A binder for the bacterial protein MoeD has to deal with two kinds of chemistry at once. The site combines phenylalanines and other greasy side chains, which favor burial, with lysines and arginines, which need water or a polar partner. The problem is to cover the first kind without stranding the second.

The target sequence: MIEIEVKLFATLVKYRPKESDAFKLPDKTTIAGLLSKLNIPEEETKLIFVNGKKQPMTHEVQHGDRVGIFPPVGGG

The starting design, a helical minibinder of 87 residues: DDEEDDEEDLEDAMKTLNLLFHKYLPAAARGDDDDEEEFEALREQIYDAADFIMDMIAYLKKNKDSSSERYEKFYNRADKIRRALKR

Computed backbone of the complex, before any changes:
């Protein structure tokens, strides 16, 4: 098991888990797996940052990571 | 990596920050004690969003030697918003 911080913004706050500051995941969980576990549809996300760096859906999060998930916002 | 993609990503993140801040300003003006939990959650979101944006810009400047007038504007605005919430 690994433990991460999950920060969700704007429209995504409705998906916030109870212990978002210490969210537990299996080892080798990808960002895509994280979204699935949080019940967040991928199309409701635009940017996913891990420790201030944008990462792809295939990136495996690590213990102690700080993950920020941003929704799409109009007017791009 | 494509600099146009990085700039678009920053612009999108800035839109989220501005959206949250526009919600914050009226709530702060009301001083509504009944919604203290919601107000604090909004403040935390704004602080965290600004922090992520500033971290990304710092990464781009250091690791990609990327610099633009728009990045400086984004950084300064995010920092100004973050400092306004520093309590």
């Amino acid at each position: 098991m690994i433990e991460i911080e999950v920060k969700l913004f704007a429209t995504l706050v409705k998906y916030r888990p109870k212990e978002s500051d210490a969210f537990k995941l299996p080892d080798k969980t990808t960002i895509a797996g994280l979204l699935s576990k949080l019940n967040i549809p991928e199309e409701e996300t635009k940017l996913i940052f891990v420790n201030g760096k944008k990462q792809p859906m295939t990136h495996e999060v690590q213990h102690g990571d700080r993950v920020g998930i941003f929704p799409p916002v109009g007017g791009g | 990596d494509d600099e146009e993609d990085d700039e678009e990503d920053l612009e999108d993140a800035m839109k989220t920050l501005n959206l949250l801040f526009h919600k914050y300003l009226p709530a702060a003006a009301r001083g509504d004690d009944d919604d203290e939990e919601e107000f604090e959650a909004l403040r935390e979101q704004i602080y965290d969003a600004a922090d992520f944006i500033m971290d990304m810009i710092a990464y781009l400047k250091k690791n990609k030697d990327s610099s633009s007038e728009r990045y400086e504007k984004f950084y300064n605005r995010a920092d100004k918003i973050r400092r306004a919430l520093k309590r």

Every structure and every change in binding described here is a prediction, with no measurement behind it. Each candidate is built on the best design so far, the incumbent, and compared with it.

## Candidate 1: positions 16, 19 and 52

Threonine 16 to valine and leucine 19 to methionine in the binder's first helix, with phenylalanine 52 to tryptophan in its second, are predicted to weaken binding. Trp52 keeps most of the old ring's contacts on the target's strands, trading Lys7 for Val67, and Val16 adds the target's Val73. But the binder's Asp12 and Ala49 lose packing, so the larger ring may disturb the fit.

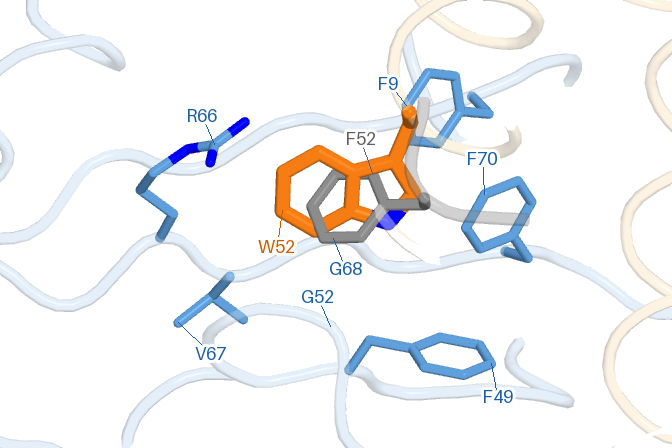
Phenylalanine 52 to tryptophan, with the old side chain gray, the new one orange and target residues, including Phe9, Phe49 and Phe70, blue. The close-ups each come from a single predicted structure, whose polar contacts are dashed; only those that persist from model to model count as bonds in the text.

## Candidate 2: positions 41 and 51

The calculation favors alanine 41 to aspartate with aspartate 51 to glutamine, both in the second helix. Ala41 had no steady partner, whereas Asp41 forms a salt bridge to the target's loop residue Arg16. Gln51 gives up a bridge to the target's Arg66, perhaps cheaply, since the binder's Asp55 also pairs with it. Both substitutions enter the incumbent.

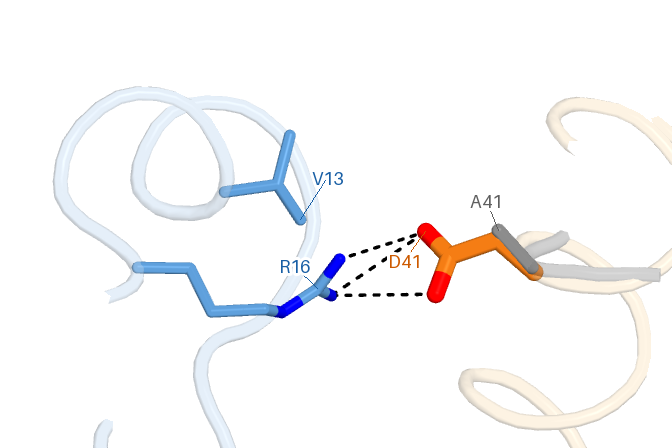
Alanine 41 to aspartate, beside the target's Val13 and Arg16.

## Candidate 3: positions 15, 19 and 49

Lysine 15 to asparagine, leucine 19 to alanine and alanine 49 to glutamate are predicted to weaken binding greatly. No reliable pose emerges, so the new contacts are unknown. Ala49 rested against the target's Phe9 and Phe70, plausibly a poor place for a charge.

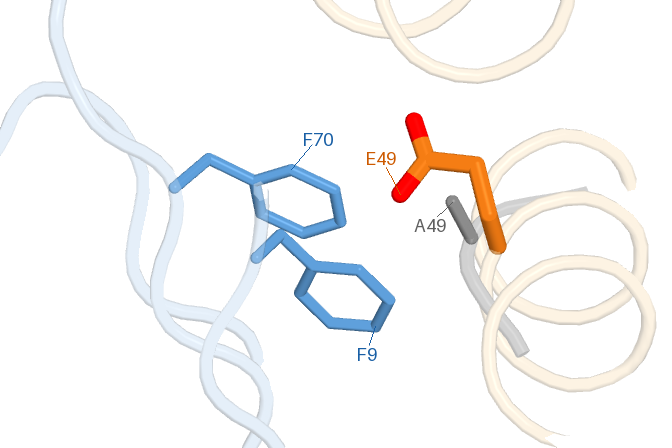
Alanine 49 to glutamate, with the target's Phe9 and Phe70.

## Candidate 4: positions 15, 20 and 41

Lysine 15 to glutamate, leucine 20 to asparagine and aspartate 41 to asparagine are strongly disfavored by the calculation. Glu15 still touches the target's Val73, but polar Asn20 only grazes Ala10, which leucine packed against. Neutral Asn41 loses the bridge to the target's Arg16. Either loss could contribute.

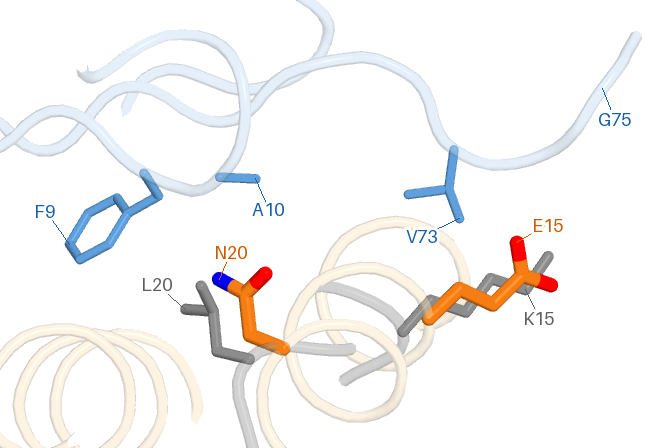
Lysine 15 to glutamate and leucine 20 to asparagine, near the target's Ala10 and Val73.

## Candidate 5: positions 13, 19 and 48

With alanine 13 to phenylalanine, leucine 19 to tyrosine and aspartate 48 to tyrosine, predicted binding is much weaker. Phe13 gains the target's Phe49, and Tyr19 settles on its Ala10. Tyr48, however, cannot keep aspartate's salt bridge to the target's Lys7, and the binder's Lys15 and Ala49 lose packing. The added bulk apparently fails to compensate.

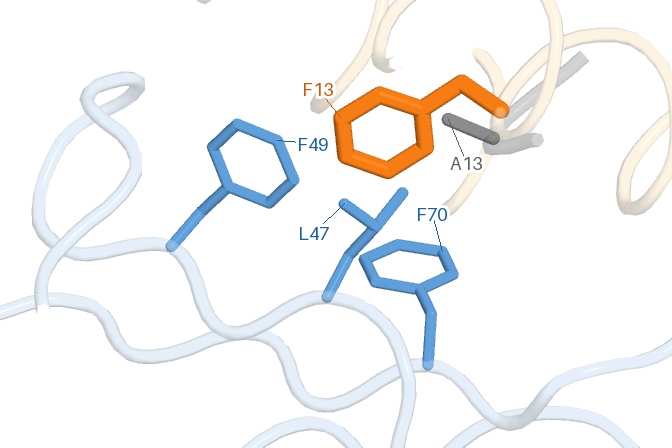
Alanine 13 to phenylalanine, with the target's Leu47, Phe49 and Phe70.

## Candidate 6: positions 13 and 56

Alanine 13 to methionine and methionine 56 to tryptophan are predicted to strengthen binding. From the first helix, Met13 touches the target's Phe49 as well as Phe70. From the second, Trp56 keeps that same Phe49 and adds the target's Lys53 and Lys54, whose long carbon stems can lie against a ring. Fuller nonpolar coverage probably explains the gain, and both substitutions are kept.

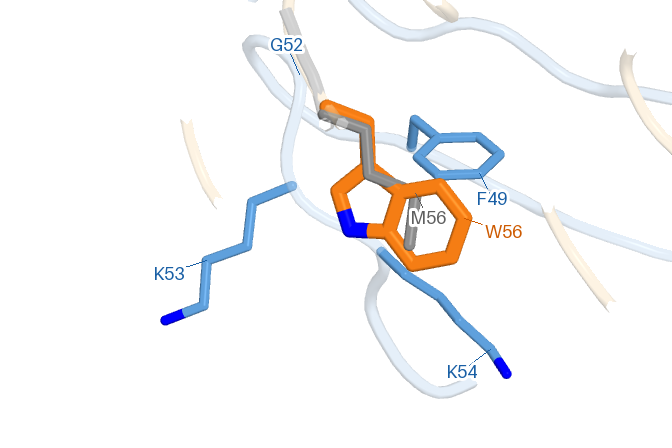
Methionine 56 to tryptophan, alongside the target's Phe49, Lys53 and Lys54.

## Candidate 7: positions 13, 48 and 52

The calculation disfavors methionine 13 to isoleucine, aspartate 48 to asparagine and phenylalanine 52 to leucine. Ile13 adds the target's Leu47, but Asn48 loses the bridge to Lys7. Leu52 retains only the target's Phe49 and Phe70 from the broad patch that phenylalanine covered. The two losses may outweigh the addition.

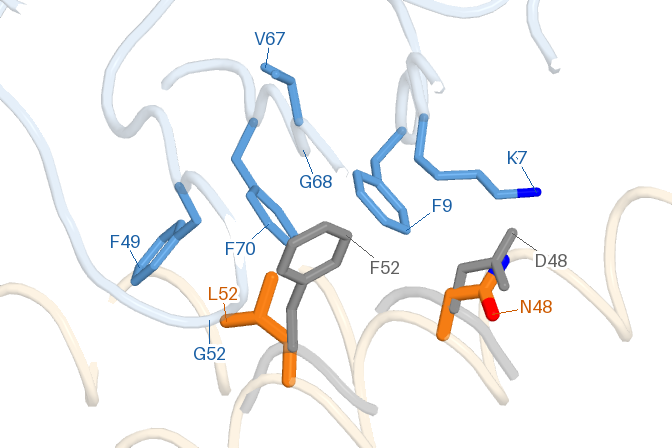
Phenylalanine 52 to leucine and aspartate 48 to asparagine, with the target's Lys7, Phe9, Phe49 and Phe70.

## Candidate 8: positions 49, 55 and 56

Alanine 49 to tryptophan, aspartate 55 to tryptophan and tryptophan 56 to leucine sharply weaken predicted binding. The complex cannot be modelled with confidence. Tryptophan may crowd the space alanine occupied by the target's Phe9 and Phe70, and the acid that paired with its Arg66 is also gone.

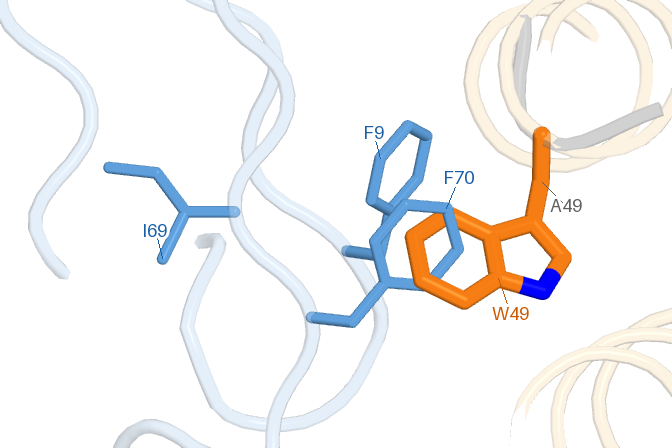
Alanine 49 to tryptophan, laid onto the earlier design's pose by the target's Phe9 and Phe70.

## Candidate 9: positions 45, 49 and 52

Glutamine 45 to histidine, alanine 49 to proline and phenylalanine 52 to methionine are heavily disfavored. His45 loses both the target's Phe9 and the hydrogen bond to its Ala10 backbone, while Met52 covers less than the ring did. Pro49 keeps alanine's contacts but, lacking a backbone NH, may strain the helix. New salt bridges elsewhere do not rescue the prediction.

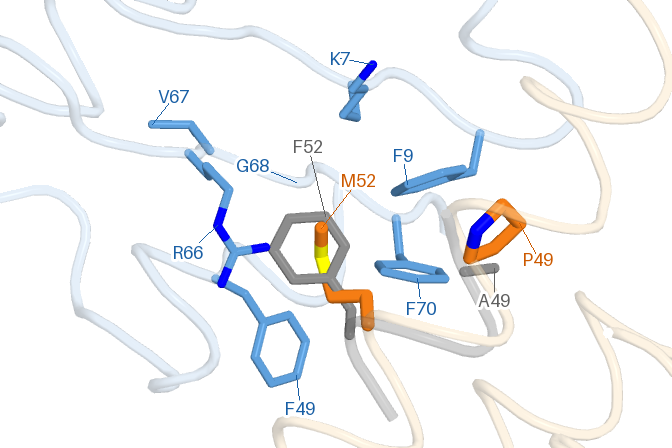
Phenylalanine 52 to methionine and alanine 49 to proline, facing the target's Phe9, Phe49 and Phe70.

## Candidate 10: positions 12, 40 and 72

Aspartate 12 to threonine, glutamate 40 to arginine and glutamate 72 to aspartate, one in each helix, are favored by the calculation. Thr12 exchanges a salt bridge with the target's Lys46 for packing on Leu47, which suits its methyl group. The other two positions have no steady target contact before or after, so the contacts cannot explain any part they play. All three carry forward.

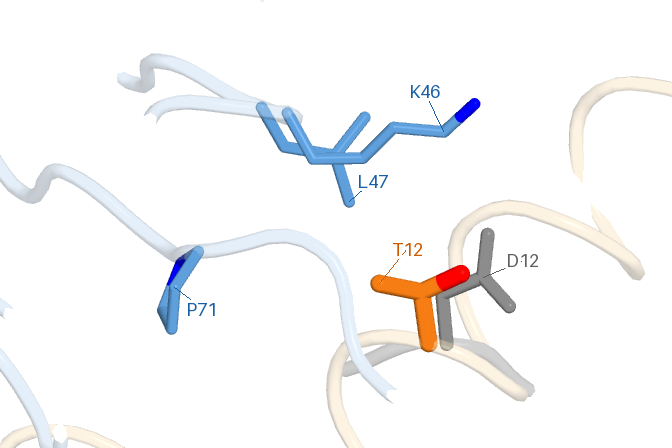
Aspartate 12 to threonine, near the target's Lys46 and Leu47.

## Candidate 11: positions 19 and 59

Leucine 19 to phenylalanine with tyrosine 59 to aspartate leaves predicted binding about the same. Phe19 packs against the target's Ala10, which leucine only brushed. Asp59 still touches the target's Lys53, without a salt bridge, while Trp56 loses that lysine. The incumbent stays.

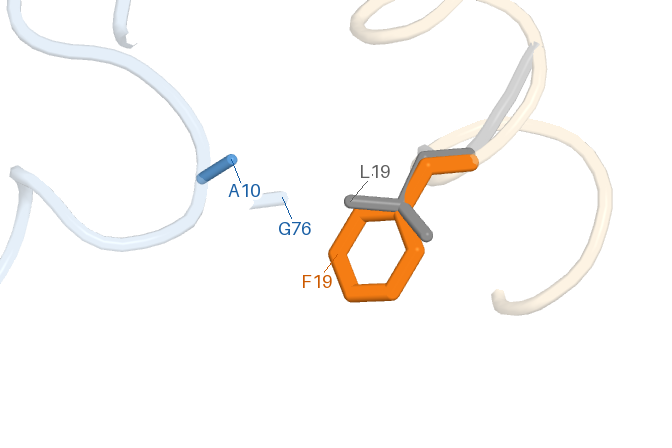
Leucine 19 to phenylalanine, with the target's Ala10 and Gly76.

## Candidate 12: positions 16, 52 and 56

Threonine 16 to valine, phenylalanine 52 to aspartate and tryptophan 56 to phenylalanine make little difference to predicted binding. Asp52 sheds most of the ring's packing, and Phe56 loses the target's Lys53 and Lys54. However, the binder's Asp52 and Asp48 now pair with the target's Arg66 in place of Asp55, and Val16 adds the target's Pro71 and Val73. These gains may offset the lost packing, but the incumbent is unchanged.

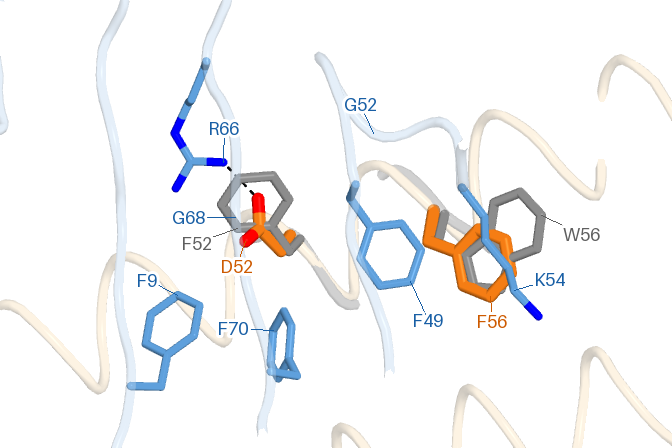
Phenylalanine 52 to aspartate and tryptophan 56 to phenylalanine, with the target's Phe49, Arg66 and Phe70.

## Candidate 13: positions 19 and 20

The calculation is essentially indifferent to leucine 19 to phenylalanine with leucine 20 to isoleucine. Phe19 reaches the target's Ala10, Gly74 and Gly75, and Ile20 adds its Phe9, while the binder's Lys15 slips off Val73. The extra contacts bring no clear benefit, and neither substitution is kept.

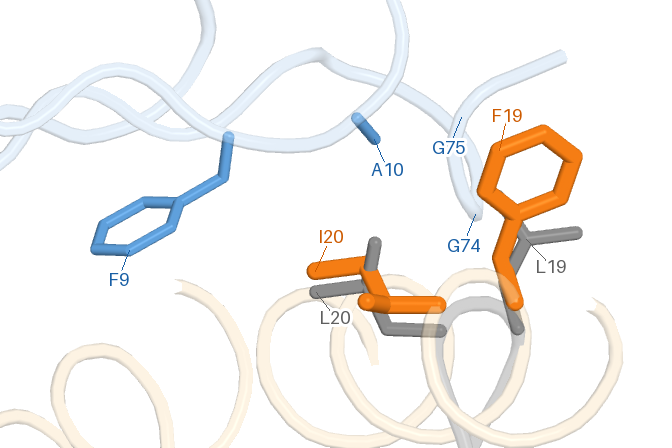
Leucine 19 to phenylalanine and leucine 20 to isoleucine, by the target's Phe9, Ala10, Gly74 and Gly75.

## Candidate 14: positions 41 and 45

Aspartate 41 to tryptophan and glutamine 45 to isoleucine are predicted to weaken binding substantially. Trp41 trades the bridge to the target's Arg16 for packing on Val13. Ile45 keeps the target's Phe9 but loses Val13 and cannot hydrogen bond to the Ala10 backbone. Greasy contact seems a poor replacement for these polar interactions.

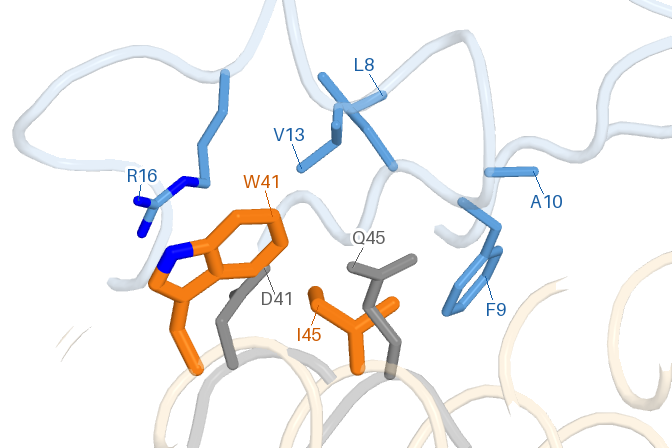
Glutamine 45 to isoleucine and aspartate 41 to tryptophan, with the target's Phe9, Ala10, Val13 and Arg16.

## Candidate 15: positions 49, 52 and 59

Predicted binding falls steeply with alanine 49 to isoleucine, phenylalanine 52 to tyrosine and tyrosine 59 to leucine. Ile49 keeps alanine's partners, but Tyr52 loses the target's Lys7, Arg66 and Val67 while gaining Gly52. Leu59 leaves the target's Lys53, and the binder's Asp55 loses its salt bridge. Extra bulk at 49 and 52 may displace the helix.

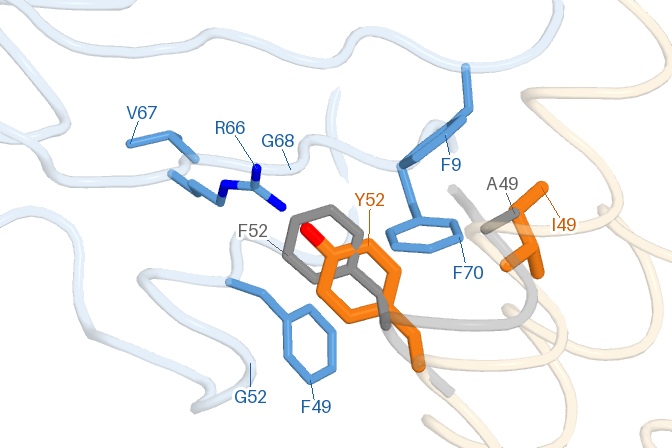
Phenylalanine 52 to tyrosine and alanine 49 to isoleucine, against the target's Phe9, Phe49, Arg66 and Phe70.

## Candidate 16: positions 49, 52 and 55

Alanine 49 to glutamate, phenylalanine 52 to isoleucine and aspartate 55 to glutamate are disfavored by the calculation. Glu55 preserves the bridge to the target's Arg66, but Ile52 touches only the target's phenylalanines, and Glu49 brings a charge against its Phe9 and Phe70. Poorer nonpolar packing probably outweighs the salt bridges gained elsewhere.

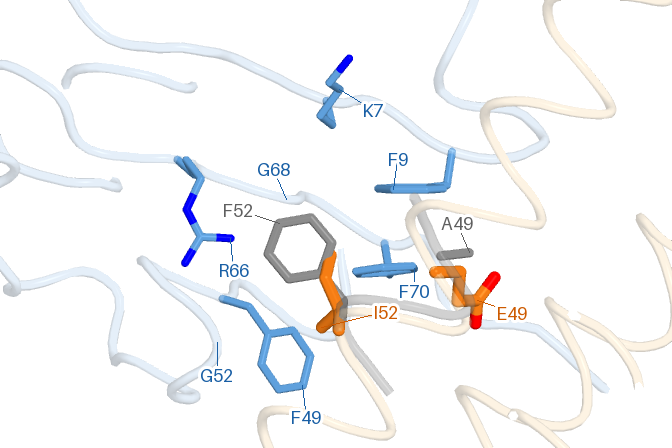
Phenylalanine 52 to isoleucine and alanine 49 to glutamate, with the target's Phe9, Phe49 and Phe70.

## Candidate 17: positions 55 and 59

Aspartate 55 to glutamate with tyrosine 59 to leucine has no clear effect on predicted binding. Glu55 keeps the bridge to the target's Arg66 and adds its Gly52, while Leu59 takes over tyrosine's contact with Lys53. The chemistry is largely conserved, and the incumbent stands.

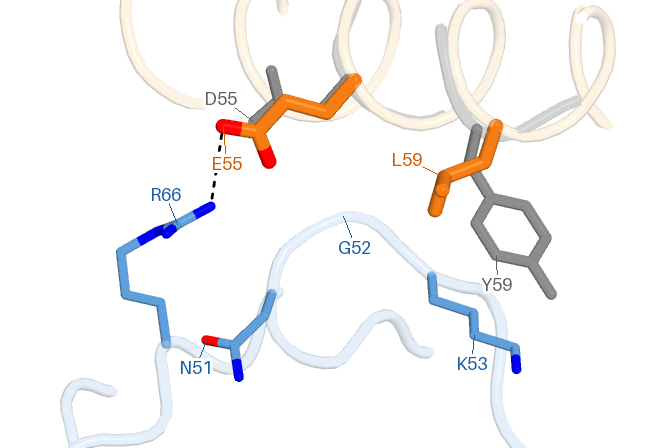
Aspartate 55 to glutamate and tyrosine 59 to leucine, near the target's Gly52, Lys53 and Arg66.

## What MoeD asks of a binder

The best design is candidate 10, which also carries the substitutions of candidates 2 and 6. Its interface is confidently modelled, and its predicted binding is far stronger than the starting design's.

Its sequence: DDEEDDEEDLETMMKTLNLLFHKYLPAAARGDDDDEEEFRDLREQIYDAAQFIMDWIAYLKKNKDSSSERYDKFYNRADKIRRALKR

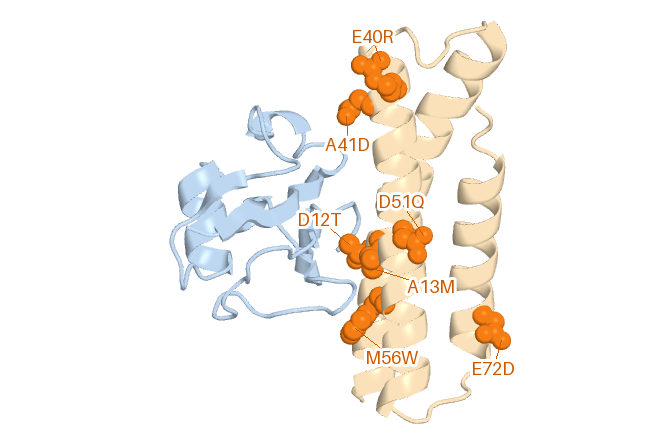
The final complex, with the target pale blue, the binder pale orange and side chains that differ from the start as orange spheres.

The predictions favor nonpolar cover for the target's Phe9, Phe49 and Phe70, supplied by the binder's Met13, Phe52 and Trp56 and a small Ala49, with Thr12 and Leu20 packing nearby. Around this they favor acids at binder positions 41, 48 and 55, facing the target's Arg16, Lys7 and Arg66, and Gln45 for its hydrogen bond to the target's backbone. Binder positions 19 and 59 appear more tolerant.

Substitutions always came in groups, so single effects are inferred. Still, every candidate that replaced Ala49 or Gln45, or removed the acid at 41 or 48, was disfavored, making those changes the ones to avoid. Replacing Phe52 is also risky: the calculation tolerated it only in a candidate that formed new salt bridges to the target's Arg66.